# Reshaping a nanobody interface with a RelE/ParE family toxin

A histidine on one of the target's helices sits at the heart of this binding site, where the starting nanobody surrounds it with hydrogen-bonding and hydrophobic side chains. The target is a type II toxin-antitoxin system RelE/ParE family toxin from Campylobacterales. Every complex described here is a computed model, and every binding outcome is a prediction rather than a measurement.

Target sequence: MQILLTNKAEKFLAKQYKGDPHGIHLVRLFIDTHLQESPNPTTLPNCAKLQGRYKSMGNLWRWRVGRYRIIGDVKSQQLTLEIIEITTRENAY

Starting nanobody (VHH): EVQLVESGGGVVQPGGSLRLSCAASGFTLSKYSMSWVRQAPGKGPEWVSSIFRFMGFNLYADSVKGRFTISRDNSKNTLYLQMNSLRPEDTALYYCARDSYYGGEVVFDYSSQGTLVTVSS

The predicted pose of the binder on its target:
């Protein structure tokens, strides 16, 4: 998959790295390996589809990585995953 | 066959600089996350820095921030560590590694043998 990050996701990574470099290392590595290399990252065991209030925002999925969640829009026709947001798991919906 | 071969170590005075190189073969370096790791005498391995596939910002251990710079040259399939303002506590065996994600952890699936950096008067 081609991986794109929103400015919101990039700023979160840069800010959070200062306080949790090991946790952000893990998140960055998951993006580079499992999300980038998978032909369908929604089949990964740490993945779930976002439902309810997210339905109108596109084809949204989340991946749990350490203490974080990655929220992304899977654009299957373009073989593209746009990472919209990265947040701590404590703030998960 | 995947190989990582490092070079550039040596003896340098405090405040000096060295540039380490790590040449990769058997894979395209730009498609992987890569790290530098060091091991000082009598201590366990210490992660130093990482560079990632698709983003420009890199990660550094607090002990080296502002002094070390990780980079790569994709045309030469080579990873670099520029080490400035070296201190005696930077004395260690330095090796490069290819990062992998396994079981919720960072794992180094391939690493070089290491090059010794000695910082002394």
């Amino acid at each position: 998959m081609q991986i794109l990050l929103t400015n919101k996701a990039e700023k979160f990574l840069a800010k959070q790295y200062k306080g949790d470099p090991h946790g952000i290392h893990l998140v960055r590595l998951f993006i580079d390996t499992h999300l980038q290399e998978s032909p369908n990252p929604t089949t990964l065991p740490n993945c779930a589809k976002l439902q309810g209030r997210y339905k109108s925002m596109g084809n949204l999925w989340r991946w749990r990585v350490g203490r974080y969640r990655i929220i992304g829009d899977v654009k299957s026709q373009q073989l593209t995953l746009e990472i919209i947001e990265i947040t701590t798991r404590e703030n998960a919906y | 066959e995947v190989q990582l071969v490092e070079s550039g170590g040596g003896v340098v005075q405090p405040g000096g600089s060295l540039r380490l190189s790590c040449a990769a073969s058997g894979f395209t370096l730009s498609k992987y996350s890569m790290s530098w790791v060091r091991q000082a005498p009598g201590k366990g391995p210490e992660w130093v820095s990482s560079i990632f596939r698709f983003m420009g910002f890199n990660l550094y251990a607090d002990s080296v921030k502002g002094r070390f710079t990780i980079s790569r040259d994709n045309s030469k399939n080579t990873l670099y560590l520029q080490m400035n303002s070296l201190r005696p506590e930077d004395t260690a065996l330095y090796y490069c590694a290819r990062d992998s994600y396994y079981g919720g952890e960072v794992v180094f699936d391939y690493s070089s043998q290491g090059t010794l950096v000695t910082v002394s008067s």

Numbering is sequential along each chain and follows no antibody scheme. Each step makes replacements in the working design, the best binder so far, and is judged against it.

## Step 1: Phe52Leu and Phe54Ile

Together, Phe52Leu and Phe54Ile push predicted binding sharply downward. In the working design, Phe52 rests against target His25 and Arg28, while Phe54 reaches target Ile3, Leu5, Ile31 and Asp32. The variant has no reliable pose despite staying hydrophobic at both positions, so shape may matter, though neither replacement can be blamed alone.

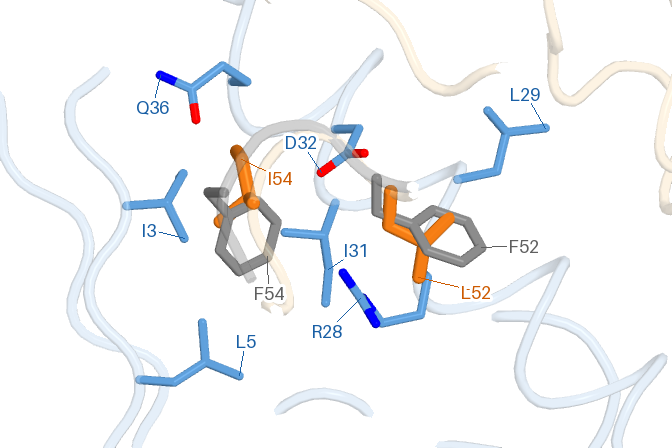
Phe52Leu and Phe54Ile are overlaid on the earlier pose, with old side chains gray, new ones orange, and target residues including Ile3, Arg28 and Ile31 blue. In every panel, a dashed line is a polar contact in that particular model; a bond that most other predictions lack is treated as absent in the text.

## Step 2: Ser35Leu and Phe54Lys

Ser35Leu with Phe54Lys counts as a heavy loser for predicted binding. Binder Ser35 only grazes target His25, and leucine may need more room than it offers. Lysine at 54 would bring a charge toward hydrophobic target Ile3, Leu5 and Ile31. Without a dependable model of the variant, both explanations remain inferences.

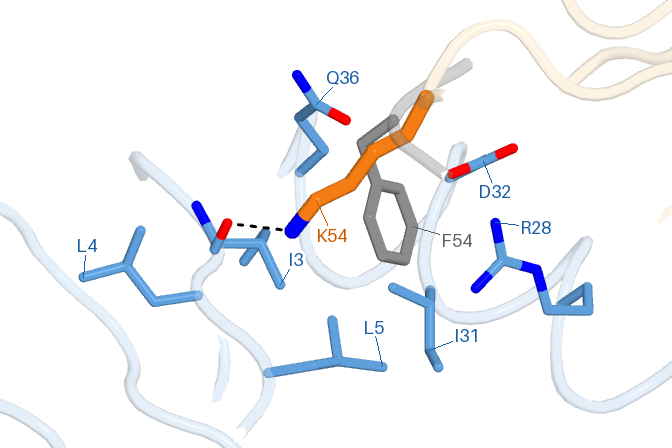
Phe54Lys is shown beside target Ile3, Leu5, Ile31 and Asp32.

## Step 3: Ser50Gly and Tyr101His

Swapping in Ser50Gly and Tyr101His is expected to leave a much weaker binder. Glycine removes the hydroxyl that hydrogen-bonds to target His25. Histidine offers a smaller, more polar ring where tyrosine covers target Leu26, Leu29, Phe30 and His34. Either loss could explain why no convincing complex emerges.

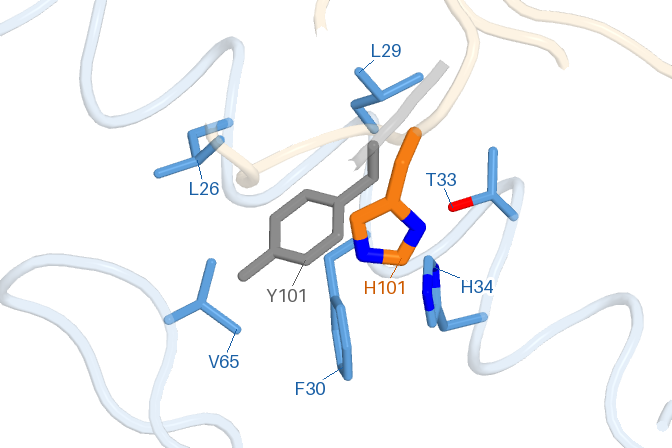
Tyr101His is overlaid on the earlier pose near target Leu26, Leu29, Phe30 and His34.

## Step 4: Tyr32Arg, Leu59Tyr and Asp99Phe

The computed outcome of Tyr32Arg, Leu59Tyr and Asp99Phe is a large loss of engagement. Binder Tyr32 has no steady partner, but Leu59 fits against target Tyr17, Ile24 and His25, and binder Asp99 hydrogen-bonds to that histidine. The new rings may crowd this area, and phenylalanine's side chain cannot make the bond. The variant's placement is unresolved.

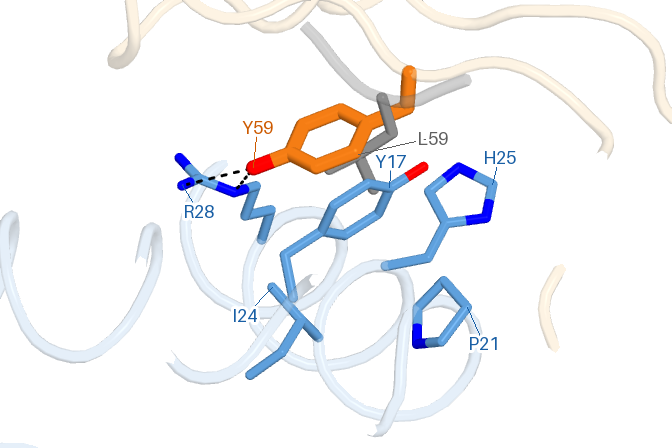
Leu59Tyr is shown with target Tyr17, Pro21, Ile24 and His25.

## Step 5: Phe54Tyr, Phe57Asp and Tyr101Ser

Phe54Tyr, Phe57Asp and Tyr101Ser leave the binder, by prediction, holding the target far less tightly. Binder Phe57 lies on target Leu13, Ala14, Tyr17 and Arg28, a largely nonpolar surface that probably suits aspartate poorly. Serine strips the ring from position 101, while position 54 gains a hydroxyl near hydrophobic partners. No trustworthy pose is available to separate these effects.

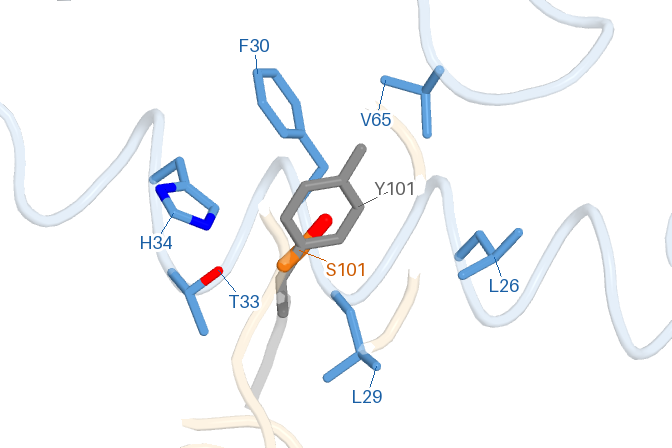
Tyr101Ser is shown facing target Leu26, Leu29, Phe30 and His34.

## Step 6: Phe52Asp, Phe54Tyr and Tyr101Ile

With Phe52Asp, Phe54Tyr and Tyr101Ile installed, the binder is predicted to prove far inferior. Aspartate at 52 might in principle pair with target Arg28, but it gives up the ring lying against that residue and target His25. Position 101 also loses its flat aromatic face, and the variant cannot be placed with confidence.

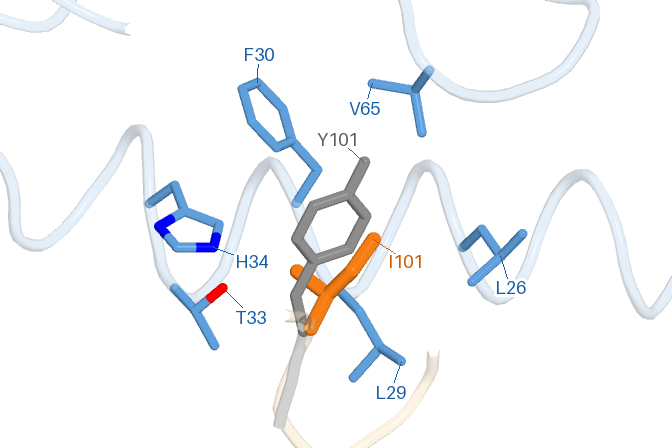
Tyr101Ile is shown beside target Leu26, Leu29, Phe30 and His34.

## Step 7: Phe52Asn and Tyr101Met

Phe52Asn and Tyr101Met drive modelled binding steeply downward. Asparagine is small and polar, and methionine, although hydrophobic, is flexible. They may be poor substitutes for rings lying along the target helix at His25 and Leu29, but there is no settled pose to confirm it. The starting nanobody remains the working design.

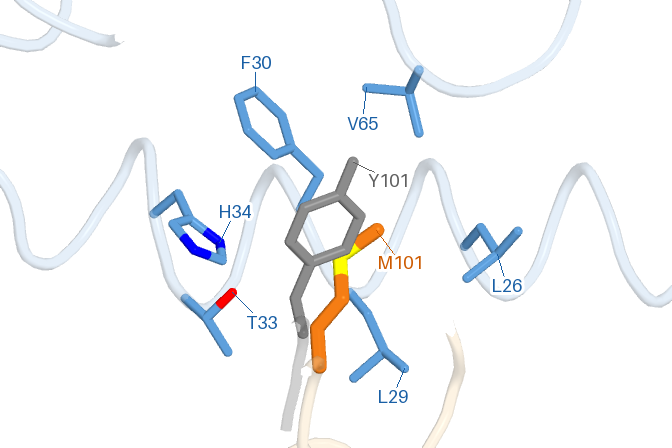
Tyr101Met is shown with target Leu26, Leu29, Phe30 and His34.

## Step 8: Phe54Val

Phe54Val can be called a winner for predicted binding. Valine gives up the contact with target Leu5, keeps those with target Ile3, Ile31 and Asp32, and gains backbone hydrogen bonds to target Arg28 and Asp32. The shorter side chain plausibly lets the loop settle closer to the helix.

Similar isoleucine fares badly in step 1, but there it comes with Phe52Leu, which shows why combined replacements are hard to interpret. Val54 is carried forward.

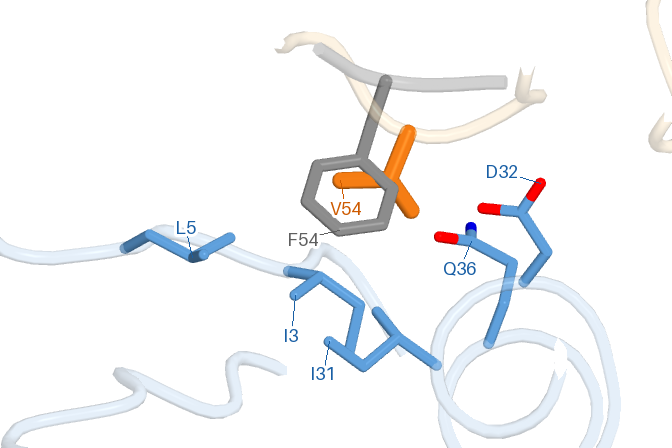
Phe54Val is shown among target Ile3, Leu5, Ile31, Asp32 and Gln36.

## Step 9: Ser33His, Asp99Phe and Ser100Ile

Introducing Ser33His, Asp99Phe and Ser100Ile is expected to make a much weaker binder. Binder Ser33 hydrogen-bonds to target Asp32, binder Asp99 does so to target His25, and binder Ser100 brushes target Leu29. Enlarging all these small polar residues may break bonds and crowd the helix, and no credible bound arrangement is found.

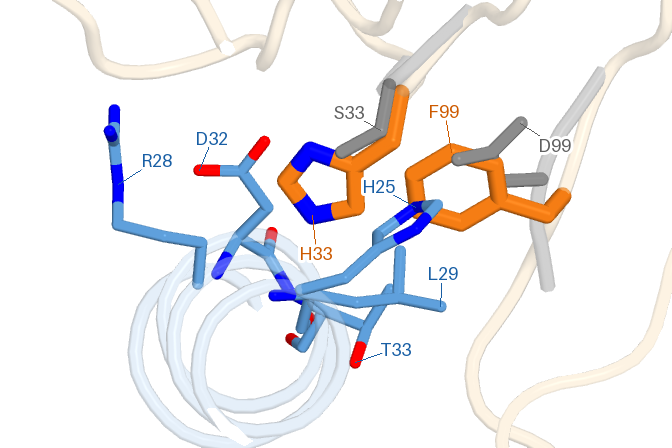
Ser33His and Asp99Phe are overlaid on the earlier pose near target His25, Leu29 and Asp32.

## Step 10: Ser35Gln and Ser100Tyr

For Ser35Gln and Ser100Tyr, the predicted outcome is a loss of engagement. Binder Tyr100 now rests on target Thr33, whereas serine only skims target Leu29, and Gln35 loses the faint contact with target His25. These contacts do not clearly explain the decline, and neither replacement is kept.

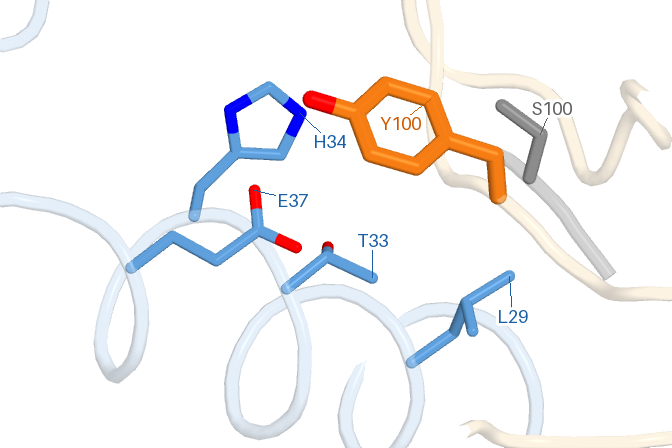
Ser100Tyr is shown near target Leu29, Thr33, His34 and Glu37.

## Step 11: Ser35Gln, Phe57Ile and Asp99Tyr

Ser35Gln, Phe57Ile and Asp99Tyr leave the modelled binder gripping far less tightly. Isoleucine keeps position 57 hydrophobic beside target Leu13, Ala14 and Tyr17, while tyrosine puts a large ring in place of the aspartate bonded to target His25. That echoes steps 4 and 9 and casts suspicion on position 99, although the pose is too uncertain to check.

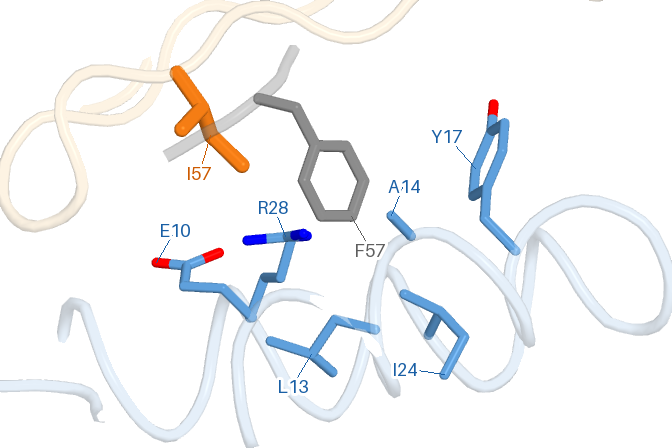
Phe57Ile is shown beside target Leu13, Ala14, Tyr17 and Arg28.

## Step 12: Gly104Asn and Val106Ile

With Gly104Asn and Val106Ile in place, the binder is predicted to prove superior. Ile106 meets the same target residues as valine, His25, Leu26 and Leu29, and its extra carbon may fill the space better. Asn104 keeps a light touch on target Leu26 and adds glancing contacts with target Val65 and Gly66. Binder Tyr101 also gains packing against target Thr33. Both replacements join the working design, their separate contributions unknown.

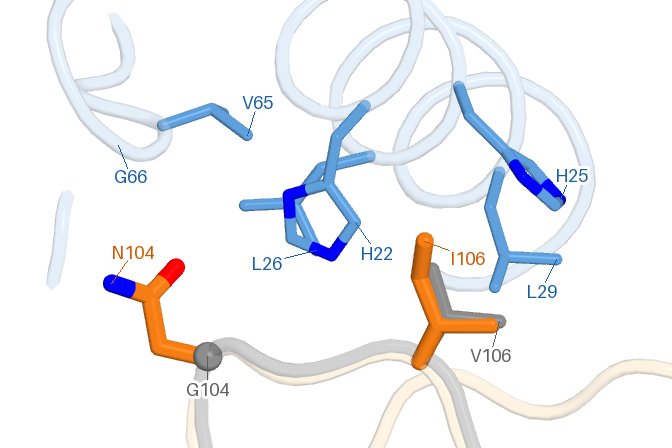
Val106Ile and Gly104Asn are shown with target His25, Leu26, Leu29, Val65 and Gly66.

## Step 13: Met55Tyr, Leu59Met and Asn104Ile

Met55Tyr, Leu59Met and Asn104Ile push computed binding downward. Met59 keeps leucine's partners and adds target Pro21, while binder positions 55 and 104 remain marginal. Elsewhere, binder Ser50 loses its hydrogen bond to target His25, Val54 its backbone bond to target Arg28, and Tyr101 its contact with target Thr33. These losses appear to outweigh the local gain.

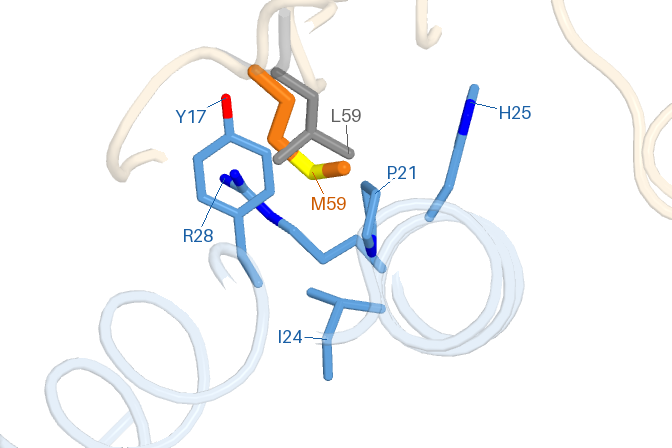
Leu59Met is shown against target Tyr17, Pro21, Ile24 and His25.

## Step 14: Gly56Ala and Asn58Thr

Gly56Ala with Asn58Thr rates as a major loser for predicted binding. The original residues make only slight contact, with target Arg28 and Tyr17 respectively, and the new ones have no steady partners.

The changes spread, however. Binder Phe57 leaves target Leu13 and Ala14 for Arg28, and binder Val54 loses its backbone bond to that arginine. A new salt bridge from binder Arg53 to target Glu37 and packing of binder Phe52 against target Leu29 do not compensate. Glycine may permit a loop shape that alanine resists, though it is not tested alone.

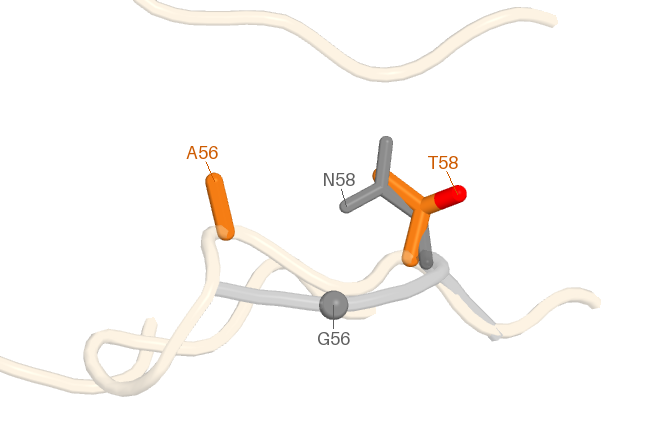
Gly56Ala and Asn58Thr are shown with the old binder laid onto the new pose and no target residue close enough to draw.

## Step 15: Ser33Ala, Arg53Lys and Phe57Ile

Swapping in Ser33Ala, Arg53Lys and Phe57Ile is expected to give a stronger binder. Ala33 surrenders the hydrogen bond to target Asp32. Lys53 retains arginine's contacts and adds hydrogen bonds to the target's Asp32 backbone and Gln36, plus a salt bridge to target Glu37. Ile57 preserves both the packing against target Leu13, Ala14 and Tyr17 and the backbone bond to target Arg28.

Binder Trp47 and Val54 also gain contact with target Pro21 and Gln36 respectively, while binder Tyr60 loses its backbone bond to target Tyr17. Lysine's polar network is a plausible contributor, but no replacement is isolated. All three are carried forward, including the isoleucine that fares poorly in different company in step 11.

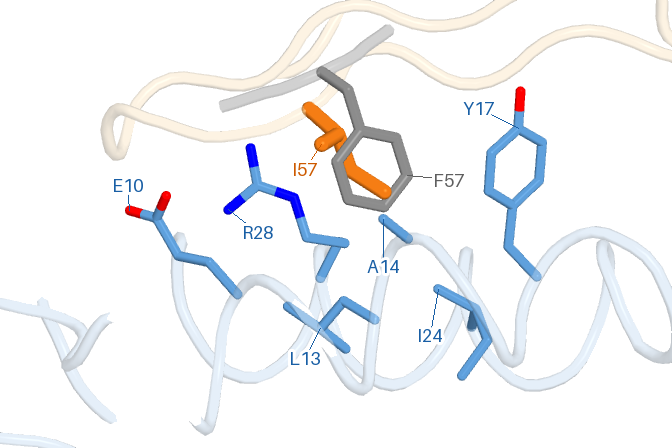
Phe57Ile is shown with target Leu13, Ala14, Tyr17 and Arg28.

## Step 16: Phe52Gln and Tyr101Asn

The modelled outcome of Phe52Gln and Tyr101Asn is a severe loss of engagement. Binder Phe52 by now covers target His25, Arg28 and Asp32, and Tyr101 spans target Leu26, Leu29, Phe30, Thr33 and His34. Polar amides probably cannot replace such broad surfaces, and the variant finds no well-defined position.

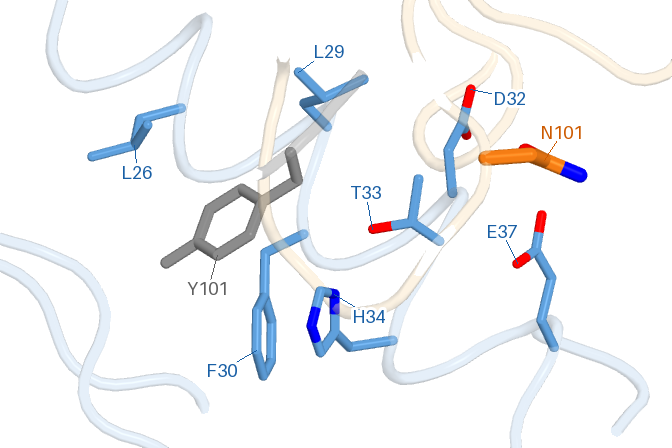
Tyr101Asn is overlaid on the earlier pose near target Leu26, Leu29, Phe30 and His34.

## Step 17: Gly56Asn, Asp99Pro and Tyr101Arg

Gly56Asn, Asp99Pro and Tyr101Arg are predicted to leave the binder attached far less tightly. Arg101 gains a salt bridge to target Glu37 and backbone bonds to target Thr33 and His34, but abandons target Leu26, Leu29 and Phe30. Pro99 still touches target Leu29 but loses the bond to target His25.

Asn56 has no steady partner and, as in step 14, binder Val54 loses its bond to target Arg28 while position 57 slips off target Leu13. The new polar contacts seem a poor trade, and the working design stands.

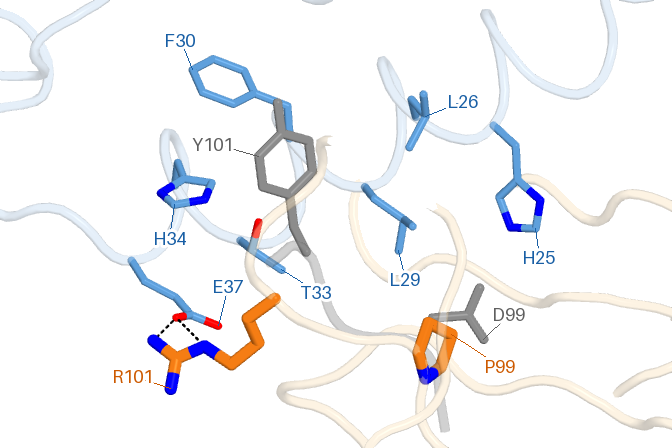
Tyr101Arg and Asp99Pro are shown with target His25, Leu29, Thr33, His34 and Glu37.

## The resulting design

The best design comes from step 15 and carries Ser33Ala, Arg53Lys, Phe54Val, Phe57Ile, Gly104Asn and Val106Ile. Its predicted binding is far better than that of the starting nanobody, and its interface is modelled with moderate confidence.

Final sequence: EVQLVESGGGVVQPGGSLRLSCAASGFTLSKYAMSWVRQAPGKGPEWVSSIFKVMGINLYADSVKGRFTISRDNSKNTLYLQMNSLRPEDTALYYCARDSYYGNEIVFDYSSQGTLVTVSS

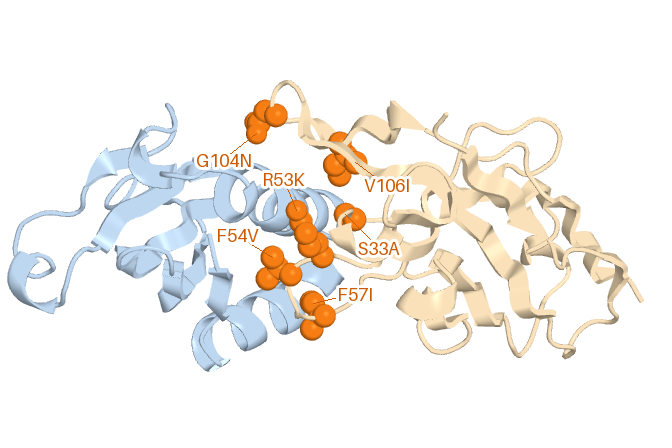
The whole final complex is shown with the target pale blue, the binder pale orange, and side chains that differ from the start as orange spheres.

## What this target wants from a binder

The predictions favor enclosing target His25, with binder Ser50 and Asp99 supplying hydrogen bonds and Trp47, Phe52, Leu59 and Ile106 supplying packing. They favor keeping the rings of binder Phe52 and Tyr101, the latter over target Leu26, Leu29 and Phe30.

Elsewhere, compact branched side chains serve well: Val54 against target Ile3 and Ile31, Ile57 against target Leu13, Ala14 and Tyr17, and Ile106 against target Leu26 and Leu29. Lysine at binder position 53 suits the polar, acidic patch of target Asp32, Gln36 and Glu37.

The predictions disfavor variants that remove the binder's rings at 52 or 101, replace its Asp99 or Gly56, or put charges at 54 or 57. These warnings all rest on combined replacements, and only the benefit of Phe54Val is shown in isolation. Across the models, a new contact is best judged alongside what the rest of the interface gives up.